Scientist: The target is a UspA domain-containing protein from Sutterellaceae: MAGVKVLVTTDGSNLSDKAIDTAIDLTKQLGGELIGMTSVVGEAPTGGFEAEDAAVRDRLAAISRKAAEKGVPCEVVAEHADAIWKGVLACAVRHDVSFIVMASRGLGSIGSFLLGSETQKVLHQVDRPVLIVR

The starting nanobody, numbered sequentially along its chain, is: QGQLVESGGGLVQPGGSLRLSCADAGDNFHRHNMAWYRQAPGKERELVARIDVIGGTRYADFVKGRFTISRDNAKSTLYLQMNSLKPEDTAMYYCARIVQRGIASIFPYWGQGTRVTVSA

A model of the two together, with the target as the first chain:
């Protein structure tokens, strides 16, 4: 579908790596484009991307590399915000994404109260579909 | 990118109030972080307030609760309510659309400005 954008967020964890793989596969099947992001609490650095911490740059580069290996068009973003969940929502709005893919931070059960606190806040405030990867 | 048009400036006495407006004639207003900057004669432009796409706000320290930034996405309009105005608030006030592309640079796109003068 033309114009479909899929957002995936990573915190560098193994579970978020599964979310990245899932998002790439979903995006490929939809014929869309991927927005890979990591949410950073605080102000954006004055020097732009090169002034970002190496861990932030490495997370984003990994998404970009994985998407390219699968032939999925991808843009990556370090989203600076007051809270992780706020960064996810702001990025989704700015890029007009159709779907958000993110990891669960719970105990692996199906109950929604077992989701990580940032994931729960996204779900409470979001106005578009979210795919939770366990 | 469409133009940004500021209005609502003028002459006001110390302690007075003004409400600045910025109409975004372009598209996708709701997808942009927005800000107000100001520039007094002989000084560099400085941030006054900014508002993100989900309504989060941040203010320069000199504002000290006197100004309130807001946005109306349905009207594609940014506002700055300025209360308790002081002579040092005298400046040209600029609306800015903050454009960010991926991990690349953040670019302010400027309006023409509206003049605020605070004097007895």
């Amino acid at each position: 579908m033309a114009g479909v954008k899929v957002l995936v967020t990573t915190d560098g964890s193994n579970l978020s790596d599964k979310a990245i793989d899932t998002a790439i596969d979903l995006t490929k099947q939809l014929g869309g484009e991927l927005i890979g992001m990591t949410s950073v609490v605080g102000e954006a650095p004055t020097g732009g991307f090169e002034a970002e911490d190496a861990a932030v740059r490495d997370r984003l580069a990994a998404i970009s590399r994985k998407a390219a290996e699968k032939g999925v068009p991808c843009e990556v973003v370090a989203e600076h915000a007051d809270a992780i969940w706020k960064g996810v929502l702001a990025c989704a709005v700015r890029h007009d994404v159709s779907f958000i893919v993110m990891a669960s931070r719970g105990l692996g059960s199906i109950g929604s109260f077992l989701l990580g606190s940032e994931t729960q806040k996204v779900l409470h405030q979001v106005d578009r579909p979210v795919l939770i990867v366990r | 990118q469409g133009q940004l048009v500021e209005s609502g400036g003028g002459l006001v006495q110390p302690g007075g109030s003004l409400r600045l407006s910025c109409a975004d004639a372009g598209d996708n207003f709701h997808r942009h972080n927005m800000a107000w900057y100001r520039q007094a004669p002989g000084k560099e432009r400085e941030l006054v307030a900014r508002i993100d796409v989900i309504g989060g706000t941040r203010y320069a320290d000199f504002v000290k609760g006197r100004f309130t930034i807001s946005r109306d996405n349905a009207k594609s309009t940014l506002y700055l309510q300025m209360n308790s105005l002081k002579p040092e608030d005298t400046a040209m006030y600029y609306c800015a659309r903050i454009v960010q592309r991926g991990i690349a640079s953040i670019f302010p796109y400027w309006g023409q400005g509206t003049r605020v003068t605070v004097s007895a």

Colleague: All the structures and binding outcomes we discuss are computed predictions, not measurements.

Scientist: Is the R31K, V53I, G102L mutant worth synthesizing for tighter binding?

Colleague: No, it is predicted to bind far worse. In the starting design, CDR1's Arg31 hydrogen-bonds to the backbone of target Arg94 and rests against Arg94 and Asp96. CDR2's Val53 sits on the target helix at Ala90, Val93 and Arg94, while CDR3's Gly102 has no steady contact. The mutant cannot be placed reliably, so the damaging change is unclear. The start remains the working design.

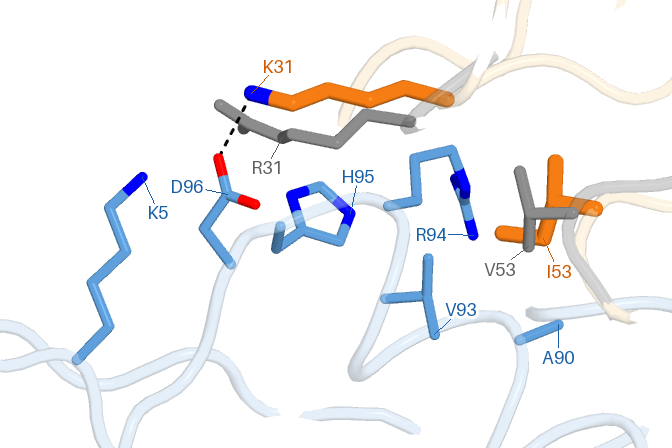
R31K and V53I, with old side chains gray and new ones orange, beside target residues in blue, including Ala90, Val93, Arg94 and Asp96. Here and below, any dashes link polar atoms that lie close in one sampled model; the text counts only contacts that most of the models share.

Scientist: What is your verdict on R58Y with I103Y: a help, a hindrance or neither?

Colleague: A predicted hindrance. CDR2's Arg58 forms a salt bridge with target Glu43, which uncharged tyrosine cannot keep. CDR3's Ile103 makes hydrophobic contact with target Phe49 and Val76, where a larger ring may fit poorly, though the mutant has no dependable pose to confirm that.

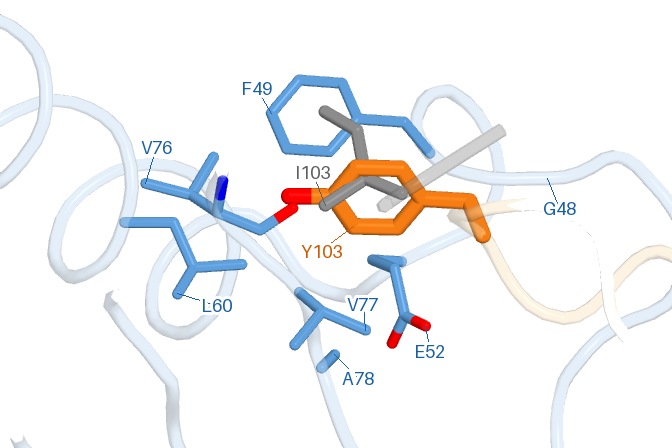
I103Y, with target residues including Phe49, Val76 and Ala78.

Scientist: Do R31E, V53Q and G102Y tighten or loosen the modelled complex?

Colleague: They loosen it greatly in the model, leaving no trustworthy binding arrangement. Replacing the binder's Arg31 with glutamate would bring negative charge toward target Asp96. Glutamine would put a polar group on Val53's largely hydrophobic site, and tyrosine adds bulk where Gly102 has no side chain. Any of these could contribute.

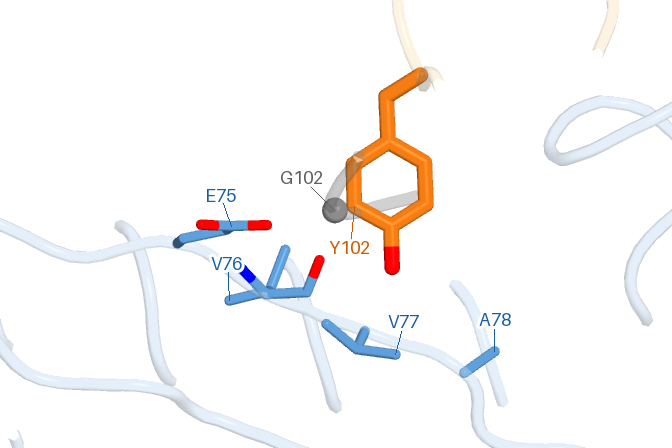
G102Y laid onto the earlier design's pose, with target Glu75, Val76, Val77 and Ala78.

Scientist: Would N33D with I106R be a stronger or a weaker candidate?

Colleague: Stronger, by the prediction. CDR1's Asn33 only grazes target Arg94, whereas aspartate, similar in size but negative, forms a salt bridge with it. That plausibly helps, although the changes aren't separated. In CDR3, Ile106 has no steady contact, and Arg106 lies near that same target arginine, a pairing of like charges with no obvious benefit. Both changes enter the working design.

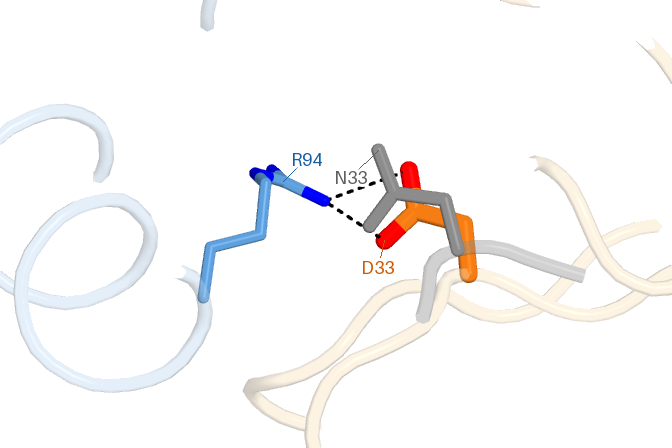
N33D, with target Arg94.

Scientist: Predict the effect of I54S and R58Y on complex formation.

Colleague: It is predicted to be strongly disfavoured. CDR2's Ile54 lies against Lys86, Leu89 and Ala90 on the target helix, and small, polar serine would cover little of that surface. Tyrosine again removes the charge that pairs the binder's Arg58 with target Glu43. The mutant's placement is uncertain, so both explanations are inferences.

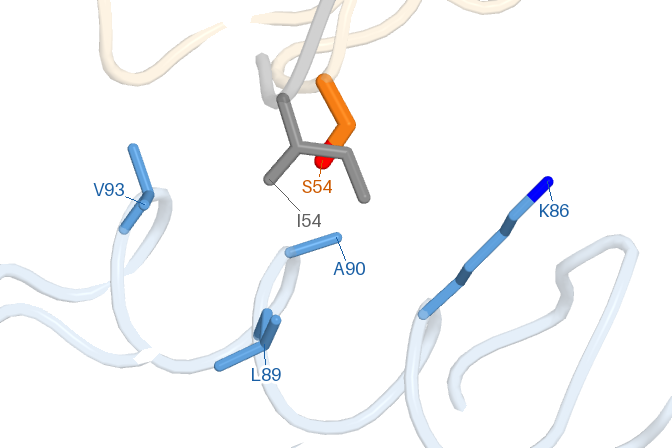
I54S, with target Lys86, Leu89, Ala90 and Val93.

Scientist: Is I54M with R106D worth making if I want tighter binding?

Colleague: No, it is expected to bind worse. Methionine keeps Ile54's contacts with target Leu89 and Ala90 but misses Lys86. The binder's Asp106 finds no steady partner, even though its charge complements target Arg94. Elsewhere, the binder's Gln100 gains contact with Arg94, but its Arg50 loses a salt bridge to target Glu43. Neither change is kept.

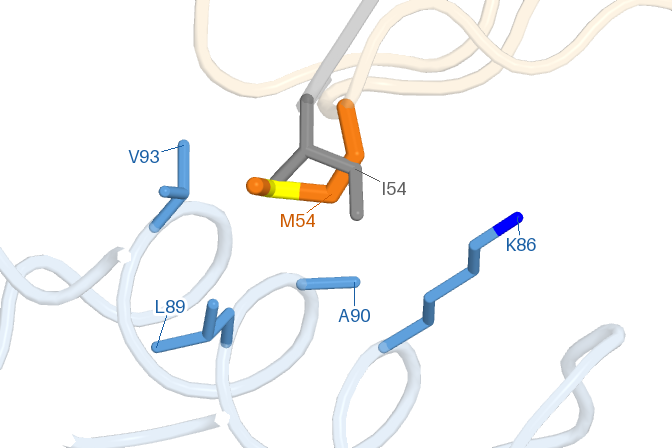
I54M, with target Lys86, Leu89, Ala90 and Val93.

Scientist: Do H30R, I54L and I103K help binding, hinder it or do neither?

Colleague: They are predicted to help. CDR1's His30 just brushes target Val93, while the longer, positive arginine makes a salt bridge with target Asp96. Leu54 covers the same helix residues as isoleucine. Lys103 still lies against target Phe49 and Val76, presumably through its hydrocarbon stem, and its backbone now hydrogen-bonds to that of Ala78 in the target strand. Either new bond could matter, and all three changes join the working design.

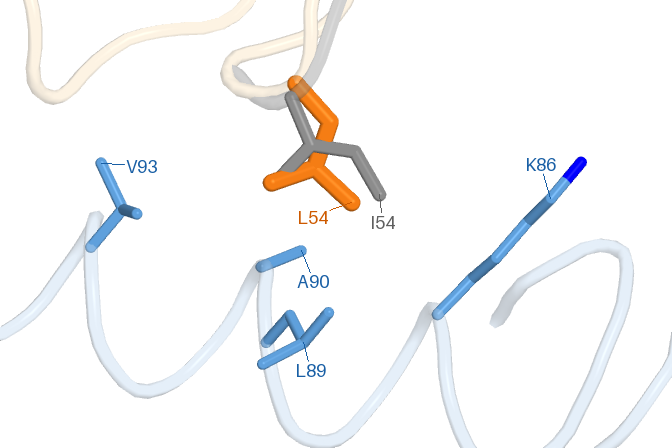
I54L, with target Lys86, Leu89, Ala90 and Val93.

Scientist: Is the complex tighter or looser with L54F, A104G and S105R?

Colleague: Much looser, as modelled, with no settled pose. Phenylalanine may be too bulky for Leu54's place on the target helix. In CDR3, glycine removes the methyl group of Ala104, which touches target Phe49, and makes the loop more flexible. Arginine adds a long, charged chain where Ser105 only skims target Gly48 and Phe49. The loss can't be assigned to one change.

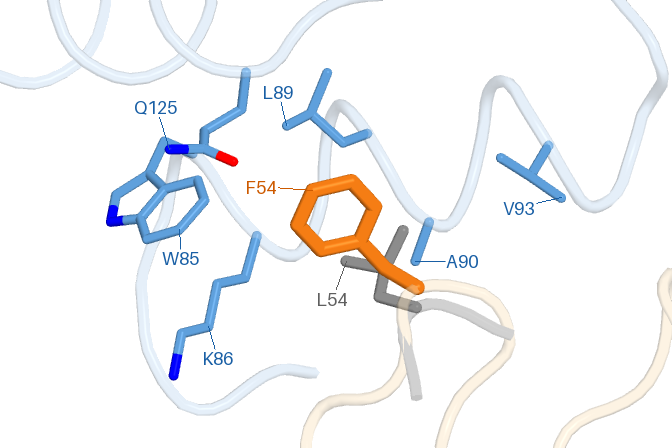
L54F, with target residues including Trp85, Lys86, Leu89 and Ala90.

Scientist: Would K103M and A104N make a stronger or a weaker candidate?

Colleague: A stronger one, the prediction suggests. Met103 keeps the contacts with target Phe49 and Val76 and the backbone bond to Ala78, without bringing a charge to that hydrophobic patch. Where Ala104 meets only target Phe49, Asn104 fits against Gly48, Phe49 and Glu52. It hydrogen-bonds to Glu52 and to the backbones of the other two. Those bonds are a plausible source of the gain, though methionine may share the credit. The working design takes both.

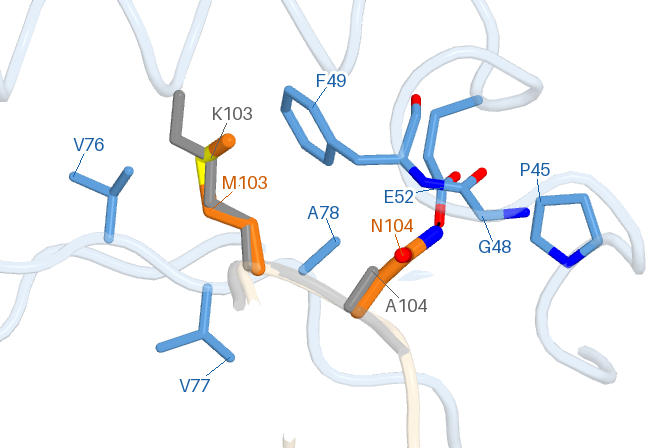
A104N and K103M, with target residues including Gly48, Phe49, Glu52, Val76 and Ala78.

Scientist: What do you predict for complex formation with R31Y, D33E and M103H?

Colleague: It is predicted to be heavily disfavoured. Tyrosine removes the binder's Arg31 charge beside target Asp96. Glutamate keeps Asp33's charge but may be too long for the bridge to target Arg94, and histidine puts a polar ring on Met103's hydrophobic site. No reliable structure emerges to distinguish these possibilities.

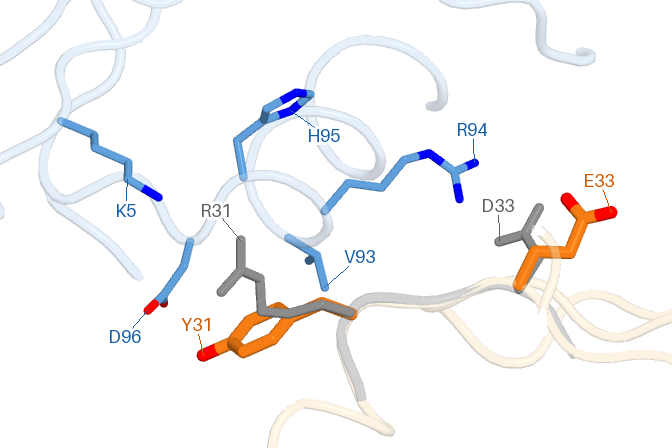
R31Y and D33E laid onto the earlier design's pose, with target residues including Lys5, Arg94 and Asp96.

Scientist: Would the R31F, R106K mutant be worth synthesizing?

Colleague: No, its predicted binding is far weaker. Phe31 still touches target Asp96 but loses arginine's contact with target Arg94, including the hydrogen bond to its backbone. Lys106 makes no lasting contact. The binder's Arg30 also loses its bridge to Asp96, and Asn104 loses its bond to target Gly48 and its packing against Glu52. Relieving the like-charge pairings with target Lys5 and Arg94 apparently doesn't compensate.

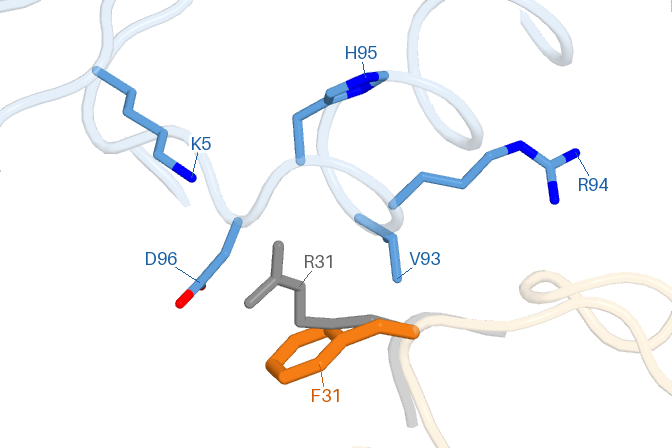
R31F, with target residues including Lys5, Arg94 and Asp96.

Scientist: What is your verdict on R50T with Q100M?

Colleague: A hindrance, according to the prediction. Short, neutral threonine gives up the salt bridge between CDR2's Arg50 and target Glu43. CDR3's Gln100 only lightly touches target Val77 and His95, and methionine finds no steady partner. Further along that loop, Met103 and Asn104 lose their hydrogen bonds to the target backbone, so the cost seems to spread beyond the changed positions.

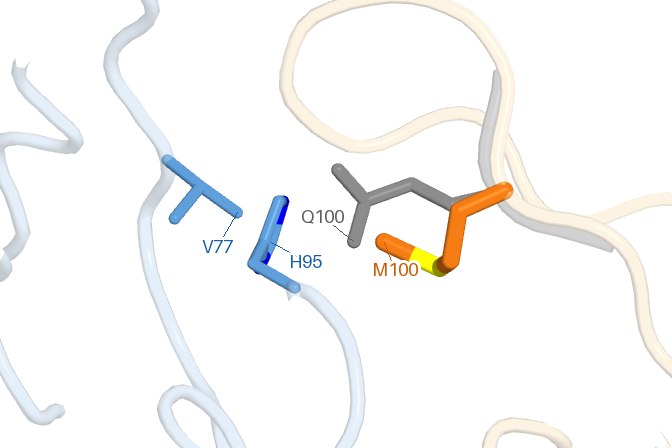
Q100M, with target Val77 and His95.

Scientist: Do R30F and D33E tighten or loosen the complex?

Colleague: They loosen the modelled complex substantially. Phe30 rests against target Asp96 but cannot form arginine's salt bridge. Glu33 fails to hold target Arg94 despite having aspartate's charge, which suggests that length matters here. The binder's Gln100 picks up contact with Arg94, but Val53 loses it, and CDR3's bonds to target Ala78 and Gly48 disappear.

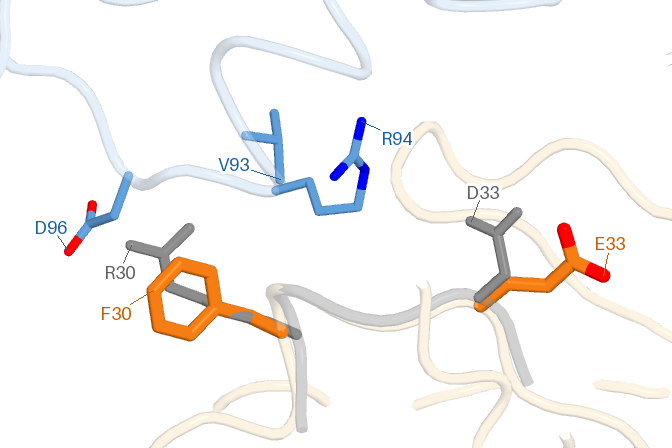
R30F and D33E, with target Val93, Arg94 and Asp96.

Scientist: Is the D33Y, R50T, N104I mutant a stronger or a weaker candidate?

Colleague: Far weaker, as computed, and its position on the target is unresolved. The first two changes remove the charges that pair with target Arg94 and Glu43. Isoleucine lacks Asn104's amide, so its side chain cannot hydrogen-bond around target Gly48, Phe49 and Glu52. Each loss could plausibly hurt.

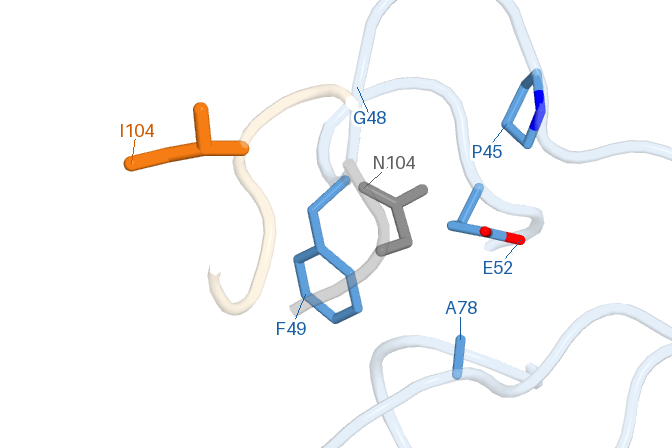
N104I laid onto the earlier design's pose, with target residues including Gly48, Phe49 and Glu52.

Scientist: Predict how D33I and R50E affect complex formation.

Colleague: They are expected to disfavour it strongly. Neither new side chain holds a target contact: Ile33 loses the bridge to Arg94, and Glu50 now has the same charge as its former partner, Glu43. The binder's Gln100 again gains contact with Arg94 as Val53 loses it. Arg58 also loses a salt bridge it makes with target Asp82 in the working design, and Met103 loses its backbone bond to target Ala78.

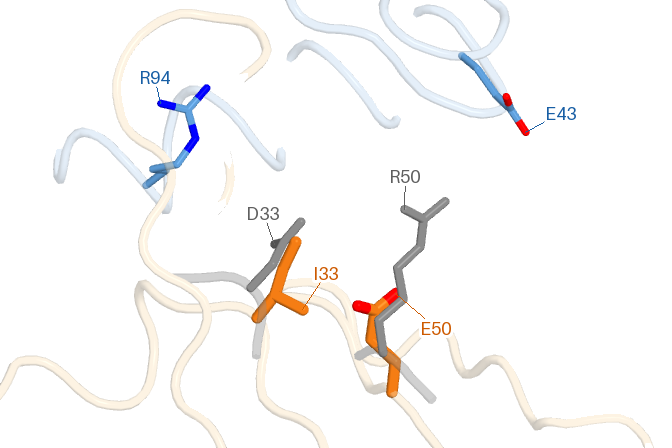
D33I and R50E, with target Glu43 and Arg94.

Scientist: Which design comes out best overall?

Colleague: The one carrying H30R, N33D, I54L, I103M, A104N and I106R. It is predicted to bind far better than the start, with a confidently modelled interface: QGQLVESGGGLVQPGGSLRLSCADAGDNFRRHDMAWYRQAPGKERELVARIDVLGGTRYADFVKGRFTISRDNAKSTLYLQMNSLKPEDTAMYYCARIVQRGMNSRFPYWGQGTRVTVSA

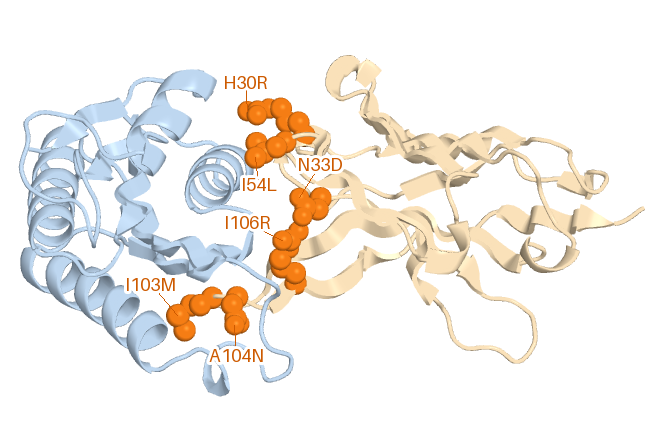
The whole final complex, with the target pale blue, the binder pale orange and the side chains that differ from the start as orange spheres.

Scientist: So what does this target want from a binder?

Colleague: The predictions favour matched charges around two hydrophobic patches. The binder's Arg30 pairs with target Asp96, its short Asp33 with Arg94, and its Arg50 and Arg58 with Glu43, with Arg58 also reaching Asp82. Arginine at binder position 31 holds the backbone of target Arg94.

On the target helix, they favour modest, branched aliphatic side chains, the binder's Val53 and Leu54. In CDR3, flexible Met103 covers target Phe49 and Val76 while bonding to the Ala78 backbone, and Asn104 supplies an amide for target Gly48, Phe49 and Glu52. The binder's Arg106 stays, though its contacts reveal no benefit.

The predictions argue against removing or reversing the paired charges, lengthening Asp33, putting serine or methionine at position 54, or placing aromatic rings at these contact positions. Because every mutant combines changes, each single-position preference remains an inference.